Designing a nanobody against ribosomal protein L30e

The target is ribosomal protein L30e from an archaeon of the TACK group, a small protein of the large ribosomal subunit. The sequence used here may be only one domain of it.

Target sequence: MEDEVRLAYSSGKVIIGYRKAVKYLKTGKEKPKAIVIAENMPSHMRDMILYLAKMSNVPVIKYPGKSIDLGRAVRKPFFVSTIVIIDPGESRILELAEQKEGS

The site is a helical surface with a mixed character. Met48, Leu50, Tyr51 and Met55 offer greasy and aromatic surface, with Val22 nearby. Around them sit polar or charged residues: Tyr18, Lys26, His44, Asp47 and Lys54.

The binder is a nanobody, a single antibody domain that usually makes most of its contacts through three loops, CDR1, CDR2 and CDR3. Residues are numbered sequentially along each chain, not by an antibody scheme.

Starting nanobody: QVQLQESGGGLVQAGGSLRLSCAGSGRTSSISVMAWFRQAPGKEREFVSSILIRSGETVYRDSVKGRFTIARDNAANAVYLQMNSLKPEDTAVYYCAAFTSVSLKVYWGQGTQVTVSS

In the starting model, all three loops and part of the framework touch the target. Binder Phe99 and Leu104 in CDR3 cover Leu50 and its neighbours, while binder Ser101 hydrogen-bonds to target Asp47. In the framework, binder Asp62 forms a salt bridge with target Lys26, and binder Phe37 and Trp108 rest against target Met55.

Each design below mutates the current lead, meaning the best design so far, and is compared with it. Both the structures and the verdicts on binding come from computation; none of this has been measured.

1. Design 1 carries Ser55→Thr + Phe99→Met, the first in CDR2 and the second in CDR3. Predicted affinity decreases sharply, and the starting nanobody remains the current lead. In the lead, Ser55 touches target His44, while Phe99 lies across target Leu50, Tyr51 and Lys54. The model cannot place the mutant reliably, so its new contacts cannot be read. Methionine is greasy but lacks an aromatic ring, which may matter beside Tyr51, though the pair does not show which mutation does the harm.

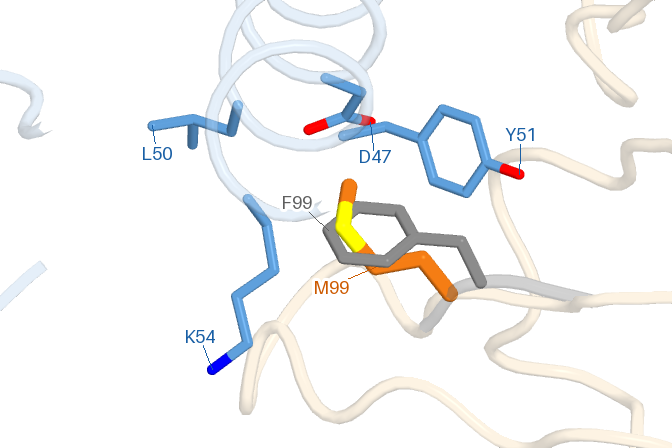
Phe99→Met on the binder, with the old side chain in gray, the new one in orange and target residues Asp47, Leu50, Tyr51 and Lys54 in blue. Here and below, any dashes link polar atoms that lie close in one sampled model; a bond that most other predictions lack is treated as absent in the text.

2. Design 2 carries Ser101→Arg, a single mutation in CDR3. The modelled interface deteriorates badly, so the current lead is unchanged. Ser101 hydrogen-bonds to target Asp47 and sits close against it; with arginine, no dependable placement emerges. Arginine's positive charge would in principle suit the negative Asp47, so the likelier problem is its size, since it is far bulkier than serine.

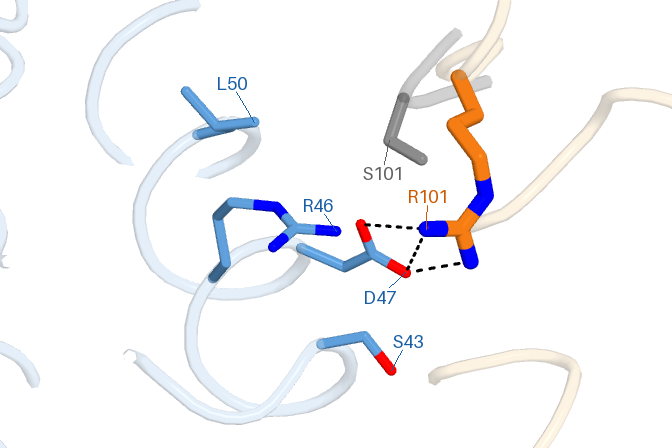
Ser101→Arg on the binder, near target residues Ser43, Arg46, Asp47 and Leu50.

3. Design 3 carries Ser32→Thr + Ser55→Tyr, in CDR1 and CDR2. Predicted affinity increases, and this design becomes the current lead. Thr32 keeps the contact with target Asp47 that Ser32 had. Tyr55 still covers target His44 and adds a hydrogen bond to target Ser43. Tyrosine offers both a broad ring and a polar hydroxyl, which plausibly suits this polar patch, but the two mutations are not tested apart.

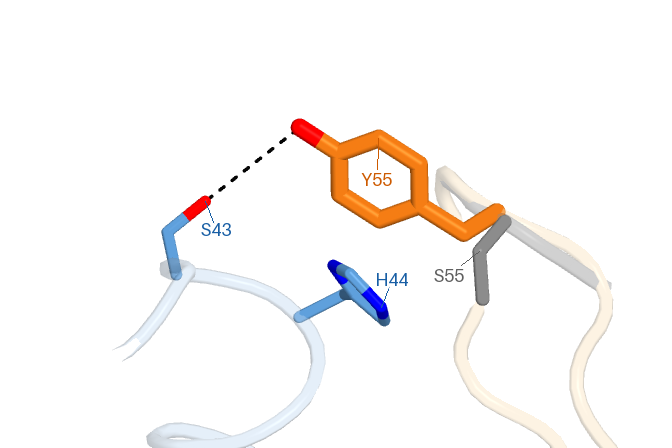
Ser55→Tyr on the binder, near target residues Ser43 and His44.

4. Design 4 carries Leu52→Val + Leu104→Asn, in CDR2 and CDR3. There is a steep drop in predicted affinity, and the current lead stays in place. Leu52 touches target His44, Asp47 and Met48. Leu104 covers target Leu50, and its backbone hydrogen-bonds to target Lys54. The mutant has no trustworthy pose. Putting polar asparagine where leucine meets leucine is a reasonable suspect, but this pair cannot settle it.

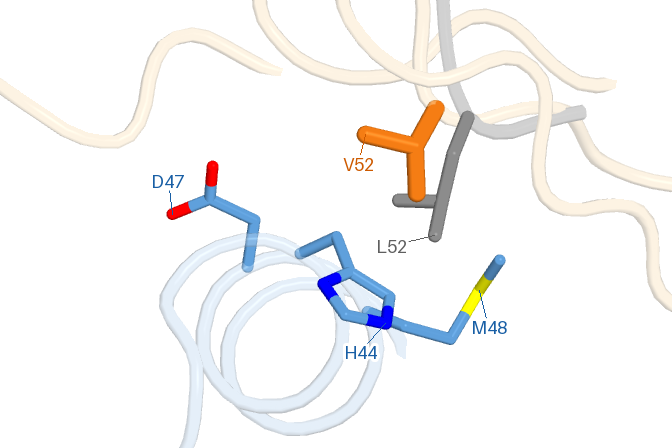
Leu52→Val on the binder, near target residues His44, Asp47 and Met48.

5. Design 5 carries Ser101→Arg + Leu104→Asn, both in CDR3. The modelled interface deteriorates severely, and the current lead is kept. The mutations replace the residue that hydrogen-bonds to target Asp47 and the one that covers target Leu50. Again the model settles on no reliable arrangement. Ser101→Arg alone already fared badly on the starting nanobody, so its bulk may contribute here, but the share owed to each mutation is unknown.

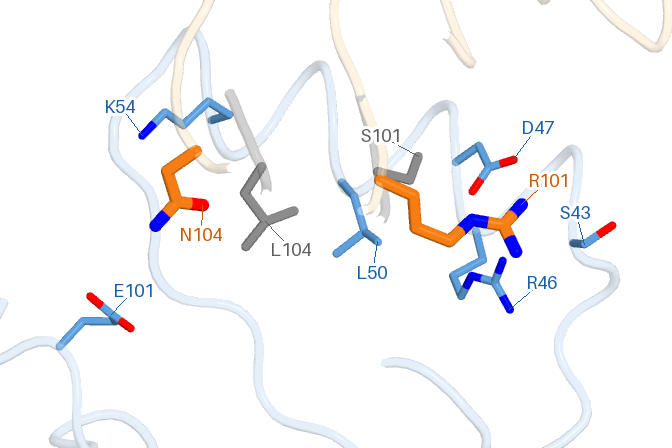
Ser101→Arg and Leu104→Asn laid onto the earlier design's pose, near target residues Ser43, Arg46, Asp47, Leu50, Lys54 and Glu101.

6. Design 6 carries Glu57→Val + Leu104→Gln, in CDR2 and CDR3. Predicted affinity decreases, though less drastically than in the other failures so far, and the current lead stands. Glu57 hydrogen-bonds to target Tyr18, whereas Val57 finds no lasting partner. Gln104 keeps the backbone hydrogen bond to target Lys54 but loses the contact with target Leu50. Elsewhere, binder Thr32 comes away from Asp47, and Tyr55 loses its hydrogen bond to Ser43. Valine cannot replace glutamate's side-chain hydrogen bond, which may be part of the cost.

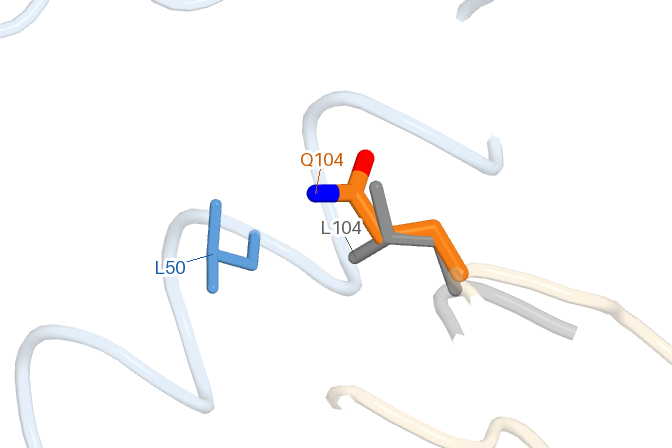
Leu104→Gln on the binder, near target residue Leu50.

7. Design 7 carries Tyr55→Asn + Glu57→Ser, both in CDR2. The result is a large fall in predicted affinity, leaving the current lead as it was. Tyr55 covers target His44 and hydrogen-bonds to target Ser43; Glu57 hydrogen-bonds to target Tyr18. The mutant's pose is too uncertain to show what replaces these contacts. Both new side chains are smaller, so lost contact area is a plausible cause, without saying which position matters more.

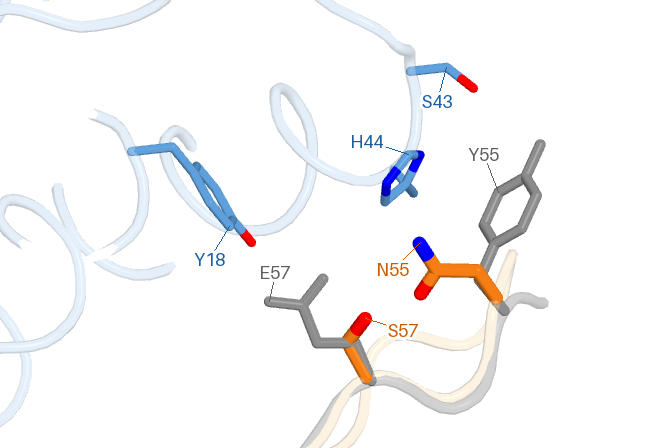
Tyr55→Asn and Glu57→Ser laid onto the earlier design's pose, near target residues Tyr18, Ser43 and His44.

8. Design 8 carries Ser50→Tyr + Leu104→Phe, in CDR2 and CDR3. The modelled interface deteriorates sharply, and the current lead does not change. Ser50 both touches and hydrogen-bonds to target Tyr51, while Leu104 covers target Leu50. No pose can be trusted for the mutant. Both substitutions put a larger aromatic side chain into an existing contact, so crowding is a fair inference, at one position or both.

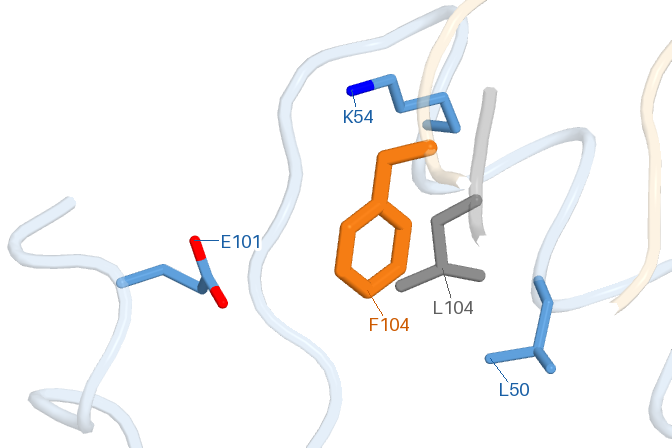
Leu104→Phe laid onto the earlier design's pose, near target residues Leu50, Lys54 and Glu101.

9. Design 9 carries Val33→Phe + Ser101→Asp, in CDR1 and CDR3. Predicted affinity decreases steeply, so the current lead carries on. Val33 rests against target Tyr51, and Ser101 hydrogen-bonds to target Asp47. The model gives no dependable view of the mutant. Aspartate would bring a negative charge towards the negative Asp47, and repulsion may explain part of the loss; the effect of phenylalanine at position 33 remains unseparated.

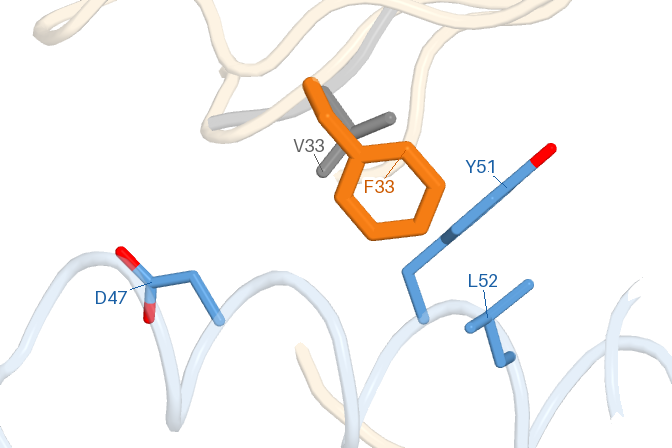
Val33→Phe laid onto the earlier design's pose, near target residues Asp47, Tyr51 and Leu52.

10. Design 10 carries Leu104→Asn alone, in CDR3. The modelled interface deteriorates greatly, and the current lead holds. This time the contacts are readable. Leu104 covers target Leu50 and makes a backbone hydrogen bond to target Lys54; Asn104 loses both and only rests against Lys54. Asparagine is polar and a poor match for Leu50, which probably accounts for much of the loss. Because the mutation stands alone, the harm is its own.

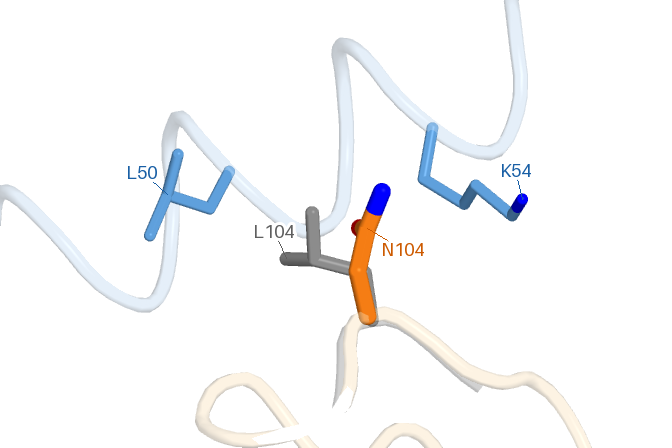
Leu104→Asn on the binder, near target residues Leu50 and Lys54.

11. Design 11 carries Ala35→Gly + Glu57→Asn, in CDR1 and CDR2. Predicted affinity increases, and this design becomes the current lead. The contacts do not explain why. Ala35 rests against target Tyr51, while Gly35 only grazes it. Glu57 gives up its hydrogen bond to target Tyr18, and Asn57 makes just a faint contact with target Met48. Binder Phe47 gains target Leu52, but binder Val59 loses Lys26, and the backbone hydrogen bond from Leu104 to Lys54 disappears. The gain belongs to the pair.

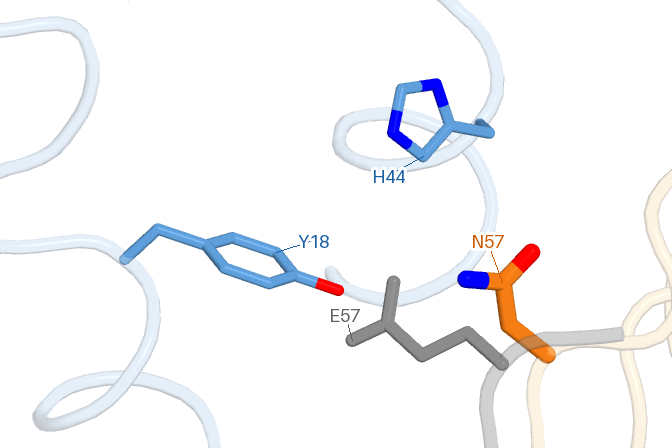
Glu57→Asn on the binder, near target residues Tyr18 and His44.

12. Design 12 carries Phe99→Ile + Leu104→Ile, both in CDR3. Predicted affinity drops heavily, and the current lead remains. Phe99 lies against target Leu50, Tyr51 and Lys54, and Leu104 against Leu50. The mutant cannot be placed with confidence. Both replacements are greasy, so hydrophobic character alone does not seem to be enough; the lost aromatic ring at position 99 is one likely reason, but the pair hides the separate effects.

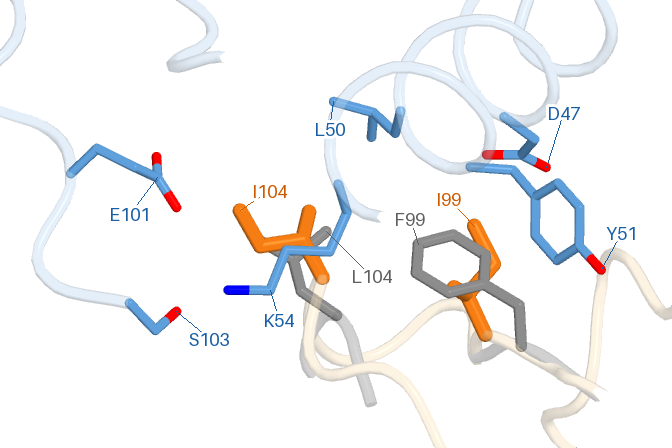
Phe99→Ile and Leu104→Ile on the binder, near target residues Asp47, Leu50, Tyr51, Lys54, Glu101 and Ser103.

13. Design 13 carries Gly35→Phe + Asn57→Ser, in CDR1 and CDR2. The modelled interface deteriorates markedly, and the current lead is retained. Gly35 has only a glancing contact with target Tyr51, as Asn57 has with target Met48. The mutant yields no reliable pose. Phenylalanine is vastly larger than glycine and may simply lack room, though serine at position 57 could also play a part.

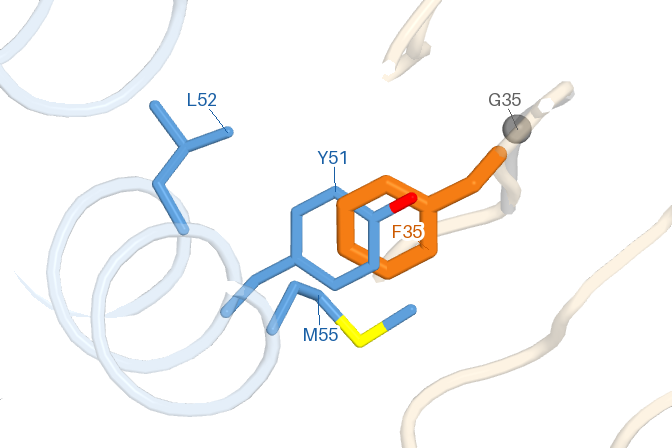
Gly35→Phe laid onto the earlier design's pose, near target residues Tyr51, Leu52 and Met55.

14. Design 14 carries Gly35→Tyr alone, in CDR1. Predicted affinity decreases sharply, and the current lead is untouched. Where Gly35 lightly meets target Tyr51, the tyrosine variant has no pose worth reading. With nothing else changed, the loss belongs to this mutation, and the large ring's demand for space is the simplest explanation.

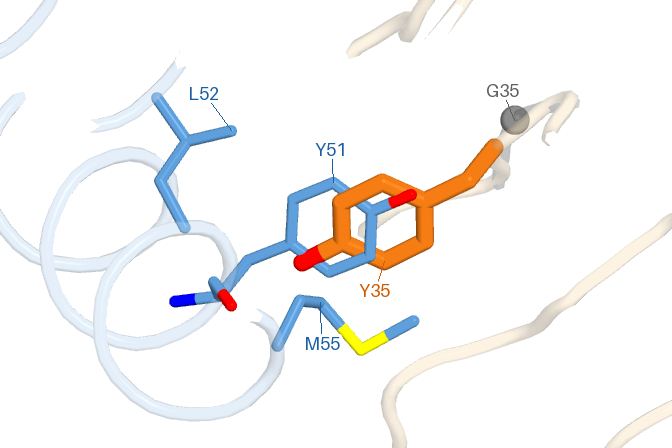
Gly35→Tyr laid onto the earlier design's pose, near target residues Tyr51, Leu52 and Met55.

15. Design 15 carries Leu52→Val alone, in CDR2. The modelled interface improves, and this design becomes the current lead. Leu52 touches target His44 and Met48; Val52 keeps Met48 and exchanges His44 for Asp47. Its neighbours shift too. Binder Ser50 reaches Met48, and the Asn57 side chain hydrogen-bonds to the backbone of His44. Tyr55 trades its hydrogen bond to Ser43 for a looser contact with the same residue. Valine, slightly smaller than leucine, may fit this spot better.

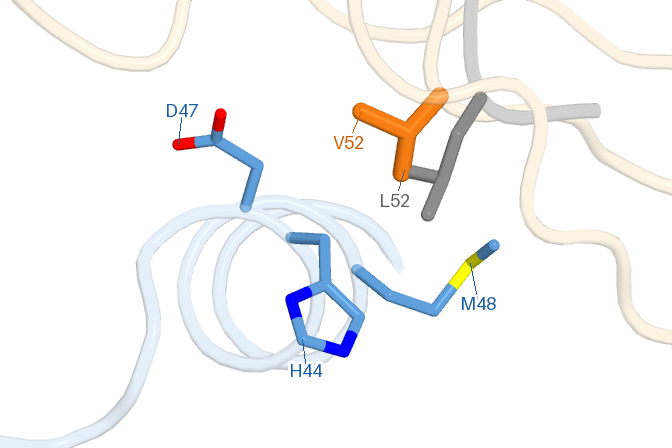
Leu52→Val on the binder, near target residues His44, Asp47 and Met48.

16. Design 16 carries Val52→Ala + Tyr55→Ser, both in CDR2. There is a large decrease in predicted affinity, and the current lead survives. Ala52 makes only faint contact with target His44 and Met48, and Ser55 keeps His44 but loses Ser43. Asn57 loses His44 entirely, and Phe99 lets go of Lys54. New contacts from binder Thr32 to Asp47 and from Val33 to Met48 do not make up for this. Both new side chains are smaller, so lost surface is a likely cause, shared in unknown proportion.

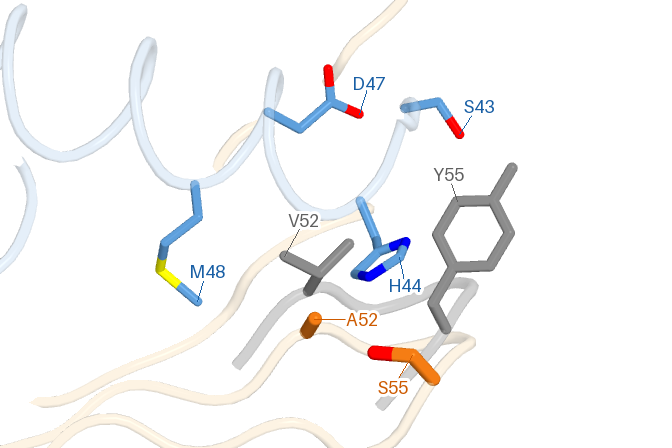
Val52→Ala and Tyr55→Ser on the binder, near target residues Ser43, His44, Asp47 and Met48.

17. Design 17 carries Gly35→Phe + Ser50→Phe, in CDR1 and CDR2. The modelled interface deteriorates severely, and the current lead stays. Gly35 grazes target Tyr51, and Ser50 sits against target Met48 and Tyr51. The mutant has no credible placement. Two large rings replace two small residues, so crowding is again the natural inference, with the blame undivided.

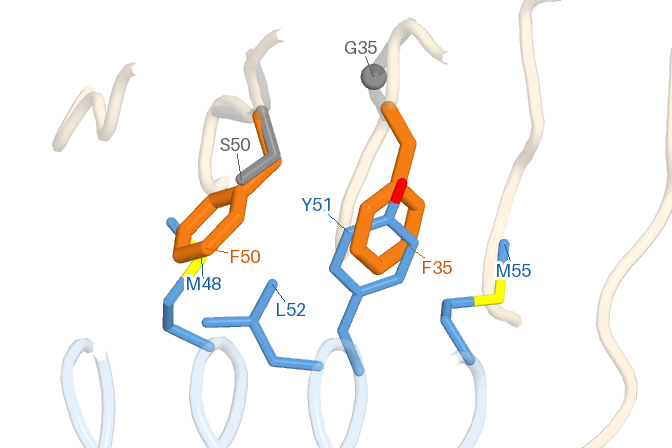
Gly35→Phe and Ser50→Phe laid onto the earlier design's pose, near target residues Met48, Tyr51, Leu52 and Met55.

18. Design 18 carries Asn57→Glu + Leu104→Asn, in CDR2 and CDR3. Predicted affinity falls steeply, and the current lead is not replaced. Glu57 loses the hydrogen bond to the His44 backbone and only skims target His44 and Met48. Asn104 loses target Leu50 and the backbone hydrogen bond to Lys54, much as in design 10. That earlier single mutation makes polar asparagine a strong suspect here, while the effect of glutamate remains open.

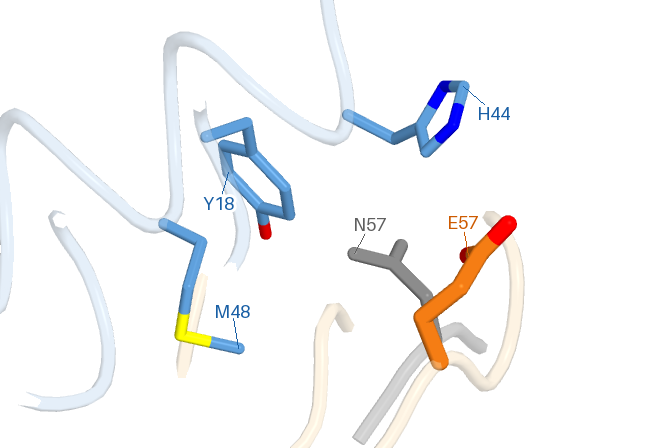
Asn57→Glu on the binder, near target residues Tyr18, His44 and Met48.

The best design overall is therefore design 15, which combines Ser32→Thr, Ala35→Gly, Leu52→Val, Ser55→Tyr and Glu57→Asn. Its predicted affinity is far higher than that of the starting nanobody, and its modelled interface is confident.

Final nanobody: QVQLQESGGGLVQAGGSLRLSCAGSGRTSSITVMGWFRQAPGKEREFVSSIVIRYGNTVYRDSVKGRFTIARDNAANAVYLQMNSLKPEDTAVYYCAAFTSVSLKVYWGQGTQVTVSS

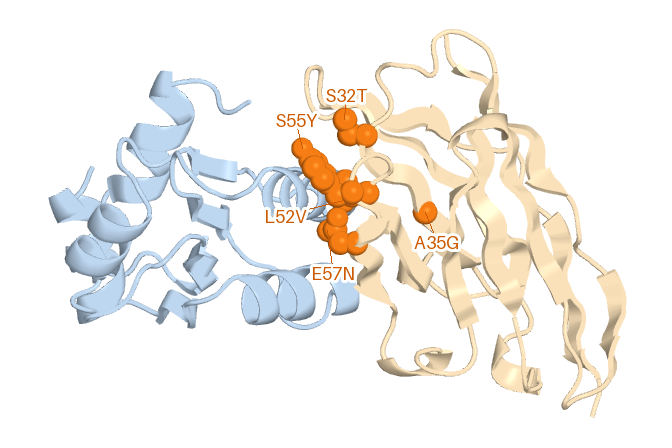
The whole final complex, with the target in pale blue, the binder in pale orange and the side chains that differ from the start as orange spheres.

What this target wants from a binder, as far as the predictions go, is a greasy and aromatic CDR3 flanked by small, well-fitted residues. Leucine at binder position 104 is the clearest requirement: it covers target Leu50, and asparagine there is harmful even alone. Glutamine, phenylalanine and isoleucine also fail, but only alongside other mutations. Position 99 favors phenylalanine against Leu50, Tyr51 and Lys54; methionine and isoleucine both lose, again in pairs.

Position 101 favors a small, neutral serine beside target Asp47. Arginine fails there on its own, and aspartate fails in a pair. Position 35 favors glycine and should not receive a large ring, as tyrosine shows by itself. Bulky aromatics at positions 33 and 50 also look unwise, though neither was tested alone.

In CDR2, valine at position 52 is favored over leucine, and alanine may be too small. Tyrosine at position 55 suits the polar patch of Ser43 and His44, and asparagine at position 57 can hydrogen-bond to the backbone of His44. The evidence for both comes from combined mutations.

The framework contacts, including Asp62 with target Lys26 and Phe37 and Trp108 with target Met55, persist in the final model. They were never mutated, so keeping them is the cautious choice, not a tested rule.